The binder covers a face of a TfoX/Sxy family protein from Hyphomicrobiales where several loops surround a few strands. This surface mixes exposed methionines and aromatic rings with glycine-rich turns and basic side chains. The binder is an antibody Fv with a heavy chain (HC) and a light chain (LC). All structures and binding effects described here come from prediction rather than measurement.

Target: MIEDPRFTAIADLFVDDSRVSHGTMMASYGLKVGGKIFAMLVGGRLVVKLPKPRVDALVAAGLAERFDPGHGRPMKEWASLIGDEPDWAGLAREAIAFVGASPVGRGLG

Starting Fv: VH: EVQLQQPGPVLVKPGPSVKISCKASGFTYDFDEIHWVKQSHGKSLEWIGLVFTKNGATYYNQQFKGKATLTVDTSSSTAYMDLNSLTSEDSAVYYCTRELILTQEDPVWGTGTTVTVSS VL: QIVLTQSPALMAASPGEKVTITCSVSSSVKNADFHWYQQKSETSPKPWIYGTSNLASGVPVRFSGSGSGTSYSLTISSMEAEDAATYYCQQEYRYYRTFGGGTKLEIK

Residues are numbered sequentially along each chain, not by an antibody scheme. Binder residues carry HC or LC, and those without a prefix belong to the target. Each design is built on and compared with the template, the best design so far, which at first is the starting Fv.

Design 1 combines HC F52L, HC L102K, HC D106E and LC Y95H, and predicted affinity decreases. In the template, HC F52 in CDR-H2 rests on M26 and LC Y95 in CDR-L3 on T24, while HC D106 has no consistent partner. HC L102 in CDR-H3 lies against F67, P69, M75 and W78, with a backbone hydrogen bond to W78. The variant yields no reliable binding arrangement. A charged lysine seems ill suited to that nonpolar patch, but the changes cannot be judged separately.

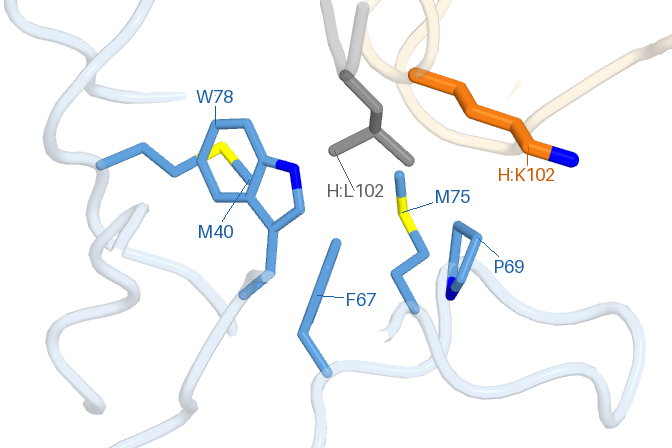
HC L102K near target M40, F67, P69, M75 and W78, with the old side chain in gray, the new one in orange and target residues in blue. Throughout, dashed lines are the polar contacts of just the one model drawn; a bond that most other predictions lack is treated as absent in the text.

Design 2 makes HC L102P alone, and the model rates it less likely to bind. Again the Fv cannot be placed with confidence. Proline is nonpolar, but it lacks leucine's reach toward F67 and W78, has no backbone NH and restricts the loop's shape. Any of these could explain the loss.

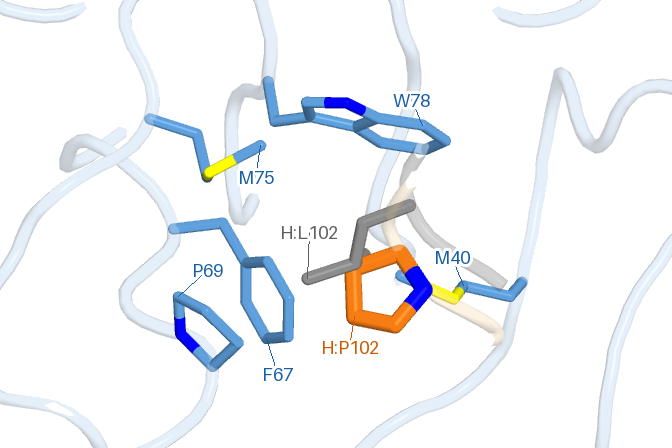
HC L102P with target M40, F67, P69, M75 and W78.

With LC L55Y in CDR-L2, design 3 shows an increase in predicted affinity. The leucine has no lasting contact, whereas the tyrosine lies against R106. An aromatic ring suits arginine's flat, charged end, which plausibly accounts for the gain. Elsewhere HC L102 picks up M40 but loses its hydrogen bond to W78, LC A32 meets S21 and LC Y50 meets G35. This design becomes the template.

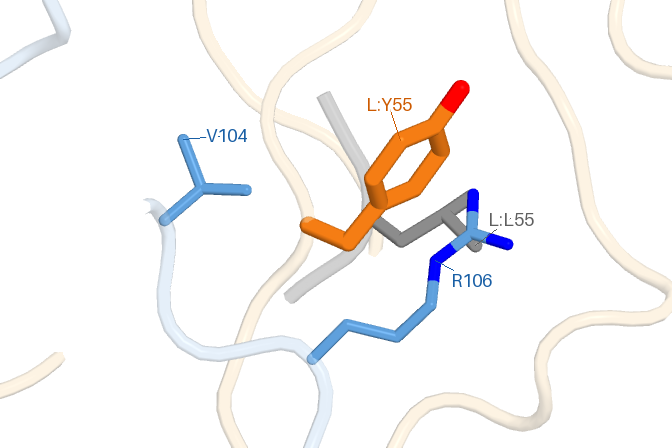
LC L55Y with target V104 and R106.

Design 4 carries HC E33I in CDR-H1 and is less likely to bind, by the model. The glutamate sits against T24, and the isoleucine finds no stable contact. A short, branched side chain with no polar tip may be unable to engage this loop. HC L102 regains its bond to W78 but leaves M40, HC Q104 reaches K49, and LC R94 leaves M1. The template is kept.

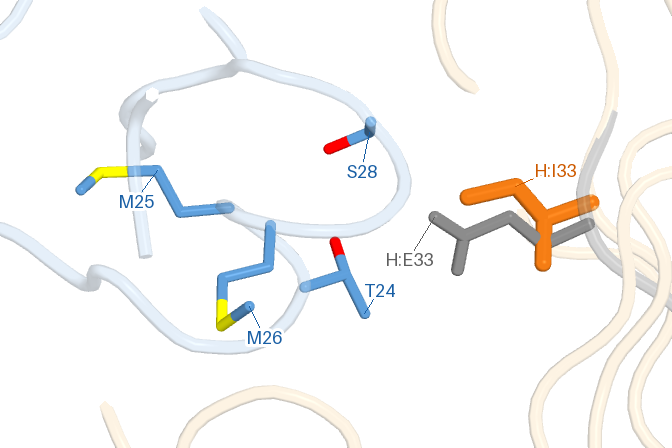
HC E33I with target T24, M25, M26 and S28.

Design 5 tries HC E33Y, and predicted affinity is essentially unchanged. In place of the T24 contact, the tyrosine leans on M25 and hydrogen-bonds to the backbone of S28. LC Y95 also gains M25. Taken with design 4, this suggests that reach and a polar end matter more here than negative charge. The glutamate stays.

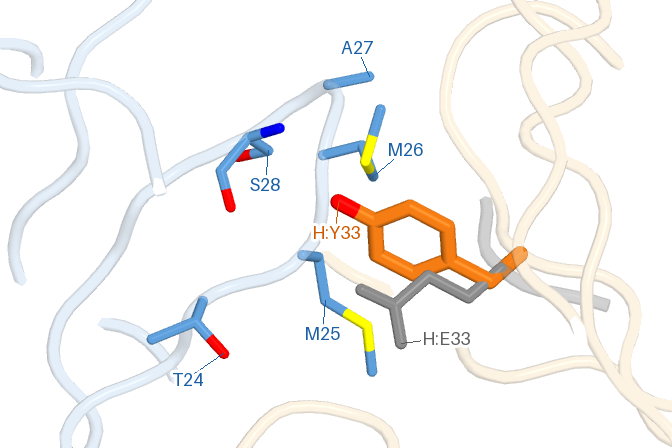
HC E33Y with target T24, M25, M26, A27 and S28.

HC F52W, in design 6, leaves predicted affinity about level. The phenylalanine only grazes M25 in this template, while tryptophan covers M25 and M26. HC F31 gains V42 and LC R94 hydrogen-bonds to H22, but the salt bridge from HC E99 to K32 disappears, as does the close approach of the like-charged LC R97 to K32. The gains and losses may cancel, and the change is not adopted.

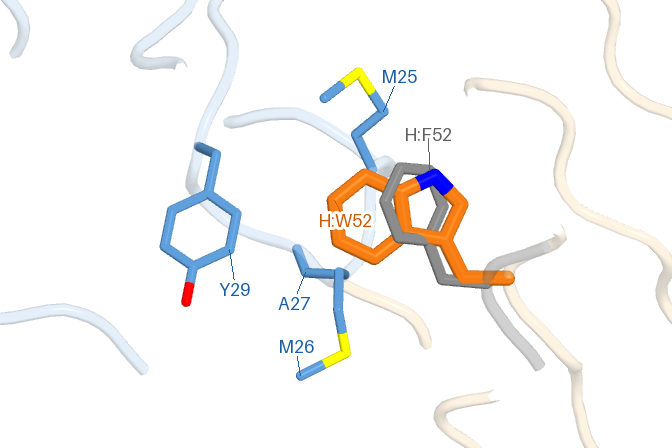
HC F52W with target M25, M26, A27 and Y29.

Design 7 introduces LC D33Y in CDR-L1, and predicted affinity decreases sharply. The aspartate, hydrogen-bonded to S21 in the starting Fv, only brushes it in the template. With tyrosine, no dependable complex emerges. So light a contact does not explain so large a loss, though the ring may be too bulky to fit beside the S21 loop. The aspartate is retained.

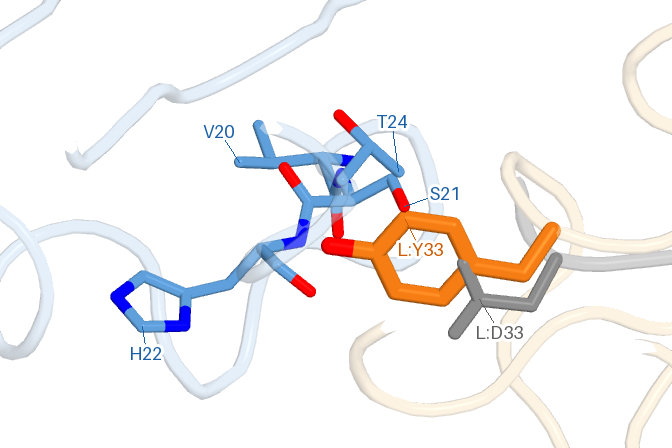
LC D33Y, with the variant laid onto the template's pose, beside target V20, S21, H22 and T24.

For design 8, the framework change LC Y50P, the model finds binding less likely. The tyrosine lies over the turn formed by G34 and G35, and proline loses that contact. The HC E99 salt bridge to K32 and the LC R94 contact with M1 also go. Proline may disturb the backbone leading into CDR-L2, so the loss need not come from the missing ring. The template stands.

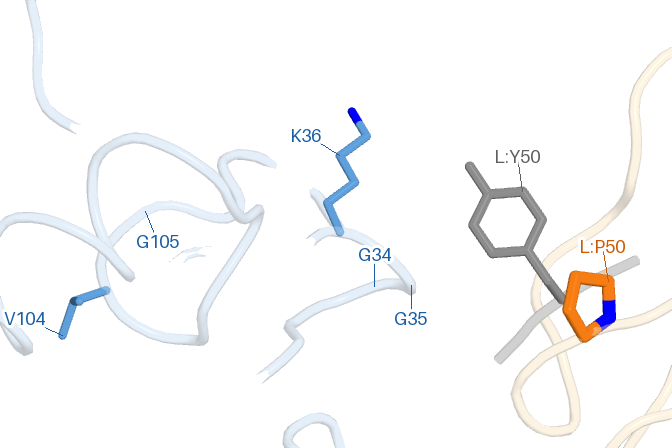
LC Y50P with target G34, G35, K36, V104 and G105.

Design 9 brings together HC F31Y, HC Y59R, HC I101Y and HC Q104S, with no clear shift in predicted affinity. At HC 31, tyrosine keeps F67 and P69 but trades M25 and M40 for V42. Arginine at HC 59 gives up the contact with M26. Tyrosine at HC 101 holds I37 and exchanges M25 for K32, and serine at HC 104 still meets K36. The HC E99 salt bridge is lost. The set is tolerated, though individual effects could offset one another, and none of it is carried forward.

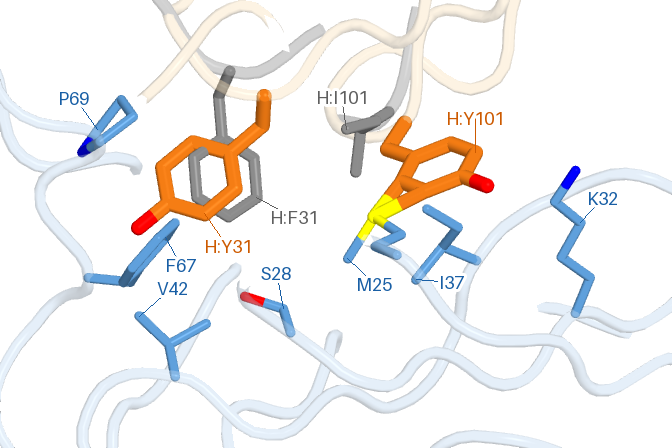
HC F31Y and HC I101Y with target M25, S28, K32, I37, V42, F67 and P69.

Design 10 places LC N54Y in CDR-L2, and predicted affinity increases. The asparagine only skims V104, whereas the tyrosine settles on G34. Glycine leaves the backbone exposed, offering a flat surface for a ring. CDR-H3 also engages more fully: HC D106 forms a salt bridge with K36, HC Q104 reaches K49 and HC L102 recovers its bond to W78. The benefit may therefore be partly indirect. This is the new template.

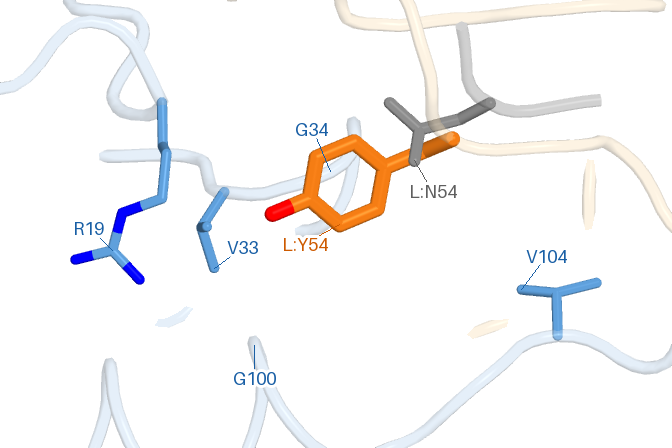
LC N54Y with target R19, V33, G34, G100 and V104.

Design 11 joins HC D30N, LC N31E, LC Y50T and LC Y95A, and by the model it is more likely to bind. HC 30 stays at the fringe of H71, and LC 31 stays against S18. Threonine at LC 50 keeps only a faint touch on G34 and G35, and alanine at LC 95 drops the tyrosine's contact with M1. The contacts do not explain the gain, and no single change can take credit. Neither replaced tyrosine appears essential in this setting. All four changes enter the template.

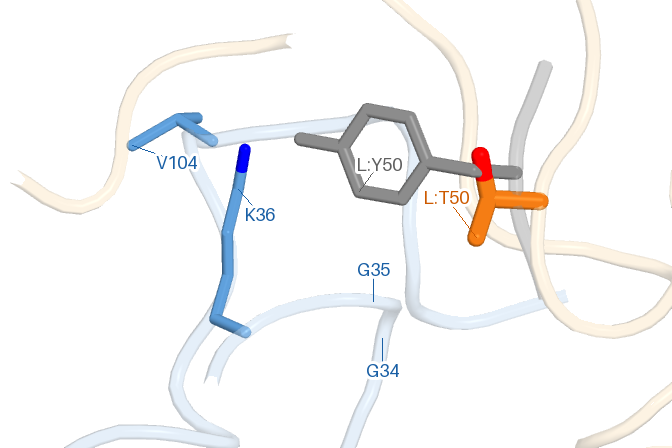
LC Y50T with target G34, G35, K36 and V104.

In design 12, HC L102R, predicted affinity decreases steeply. The leucine fits against F67, P69 and W78 and keeps its backbone bond to W78. Arginine abandons these, touches M75 and brings its positive charge close to R73. HC Y29 loses M75, and HC F31 and HC F52 shift off M40 and M26. Lost nonpolar packing and charge repulsion are the likely causes, consistent with the lysine in design 1. Leucine remains.

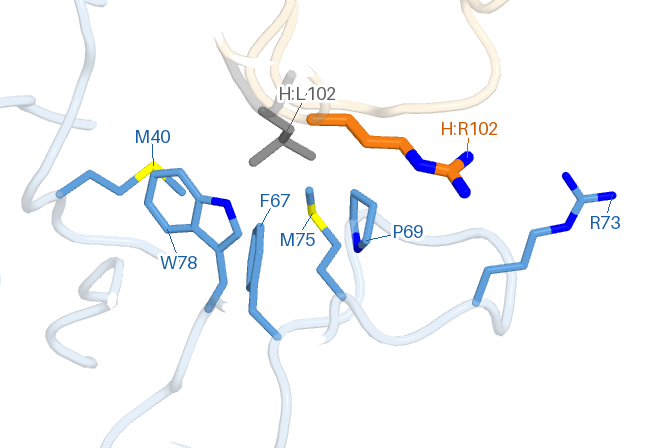
HC L102R with target M40, F67, P69, R73, M75 and W78.

Design 13 has HC Y59P in CDR-H2, and the model makes it less likely to bind. The tyrosine contacts M1, while the proline contacts M26, as HC A57 now does too. These contacts leave the decline unexplained. Since arginine here is tolerated within design 9, backbone strain from proline is a more plausible cause than loss of the ring. The change is dropped.

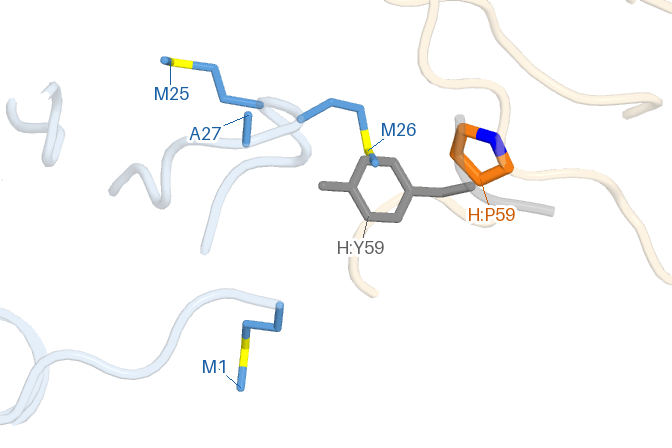
HC Y59P with target M1, M25, M26 and A27.

Design 14 tests LC E92M in CDR-L3, and predicted affinity goes down. The glutamate forms a salt bridge with K32, and methionine makes no persistent contact. LC R97 also lies near K32, so the acid probably helps to balance neighbouring positive charges. At the far edge, LC Y55 and LC V59 gain hydrogen bonds to R106 and G107, while LC P60 loses one to R106. The template keeps its glutamate.

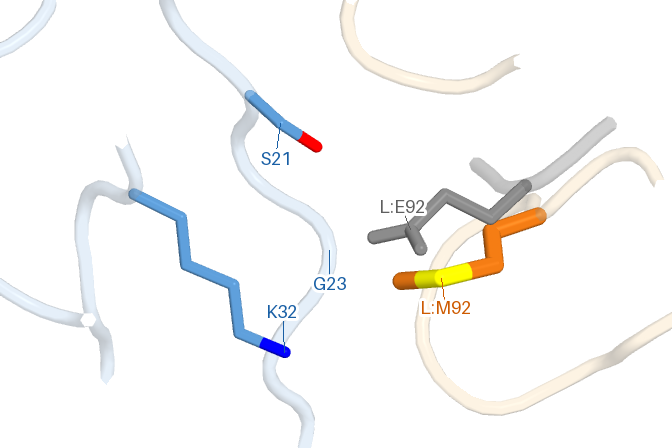
LC E92M with target S21, G23 and K32.

Design 15 makes HC F52Y, and binding is less likely by the model. Phenylalanine rests on M26 in this template, but tyrosine only grazes M25, and HC K54 loses its hydrogen bond to the backbone of P69. Size alone is an unlikely cause, since tryptophan is tolerated on an earlier template. The hydroxyl may instead sit poorly among the methionines and displace CDR-H2. Phenylalanine is kept.

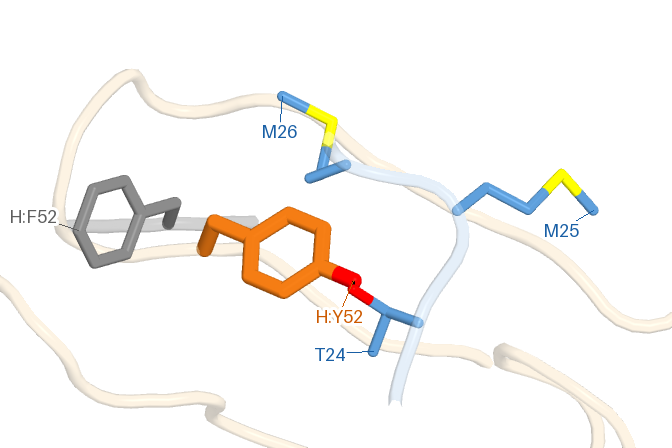
HC F52Y with target T24, M25 and M26.

The best design overall is design 11, which carries HC D30N and LC N31E, Y50T, N54Y, L55Y and Y95A. Its predicted affinity is far above that of the starting Fv, and its modelled interface is moderately confident.

Final Fv: VH: EVQLQQPGPVLVKPGPSVKISCKASGFTYNFDEIHWVKQSHGKSLEWIGLVFTKNGATYYNQQFKGKATLTVDTSSSTAYMDLNSLTSEDSAVYYCTRELILTQEDPVWGTGTTVTVSS VL: QIVLTQSPALMAASPGEKVTITCSVSSSVKEADFHWYQQKSETSPKPWITGTSYYASGVPVRFSGSGSGTSYSLTISSMEAEDAATYYCQQEYRAYRTFGGGTKLEIK

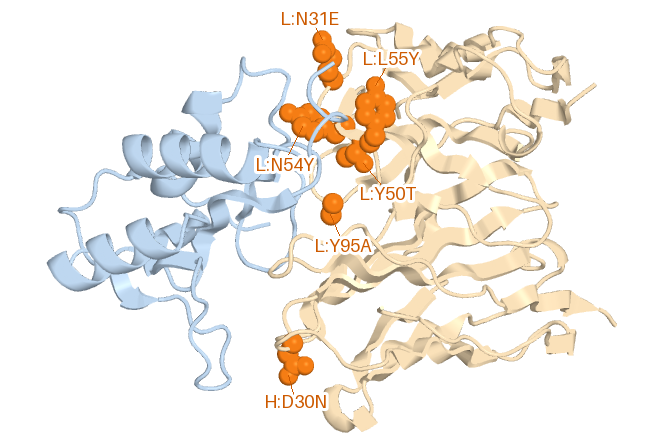
The whole final complex, with the target in pale blue, the binder in pale orange and side chains that differ from the start as orange spheres.

Against this target, the predictions favor nonpolar side chains on the patch around M40, F67, P69 and W78: leucine at HC 102, with an aromatic HC 31 beside it. They favor phenylalanine or tryptophan at HC 52 for the M25 and M26 loop, and a long, polar-tipped residue at HC 33. In CDR-L2, they favor tyrosines at LC 54 and LC 55, against G34 and R106. The target's lysines pair with acids, K32 with LC E92 and K36 with HC D106, though only the former pairing is tested on its own. Along the F14 to S21 stretch, the modelled hold comes from hydrogen bonds by LC K30, LC A32 and LC D33. The predictions argue against positive charge at HC 102, tyrosine at LC 33 or HC 52, isoleucine at HC 33, removal of the acid at LC 92, and proline at HC 59, HC 102 or LC 50.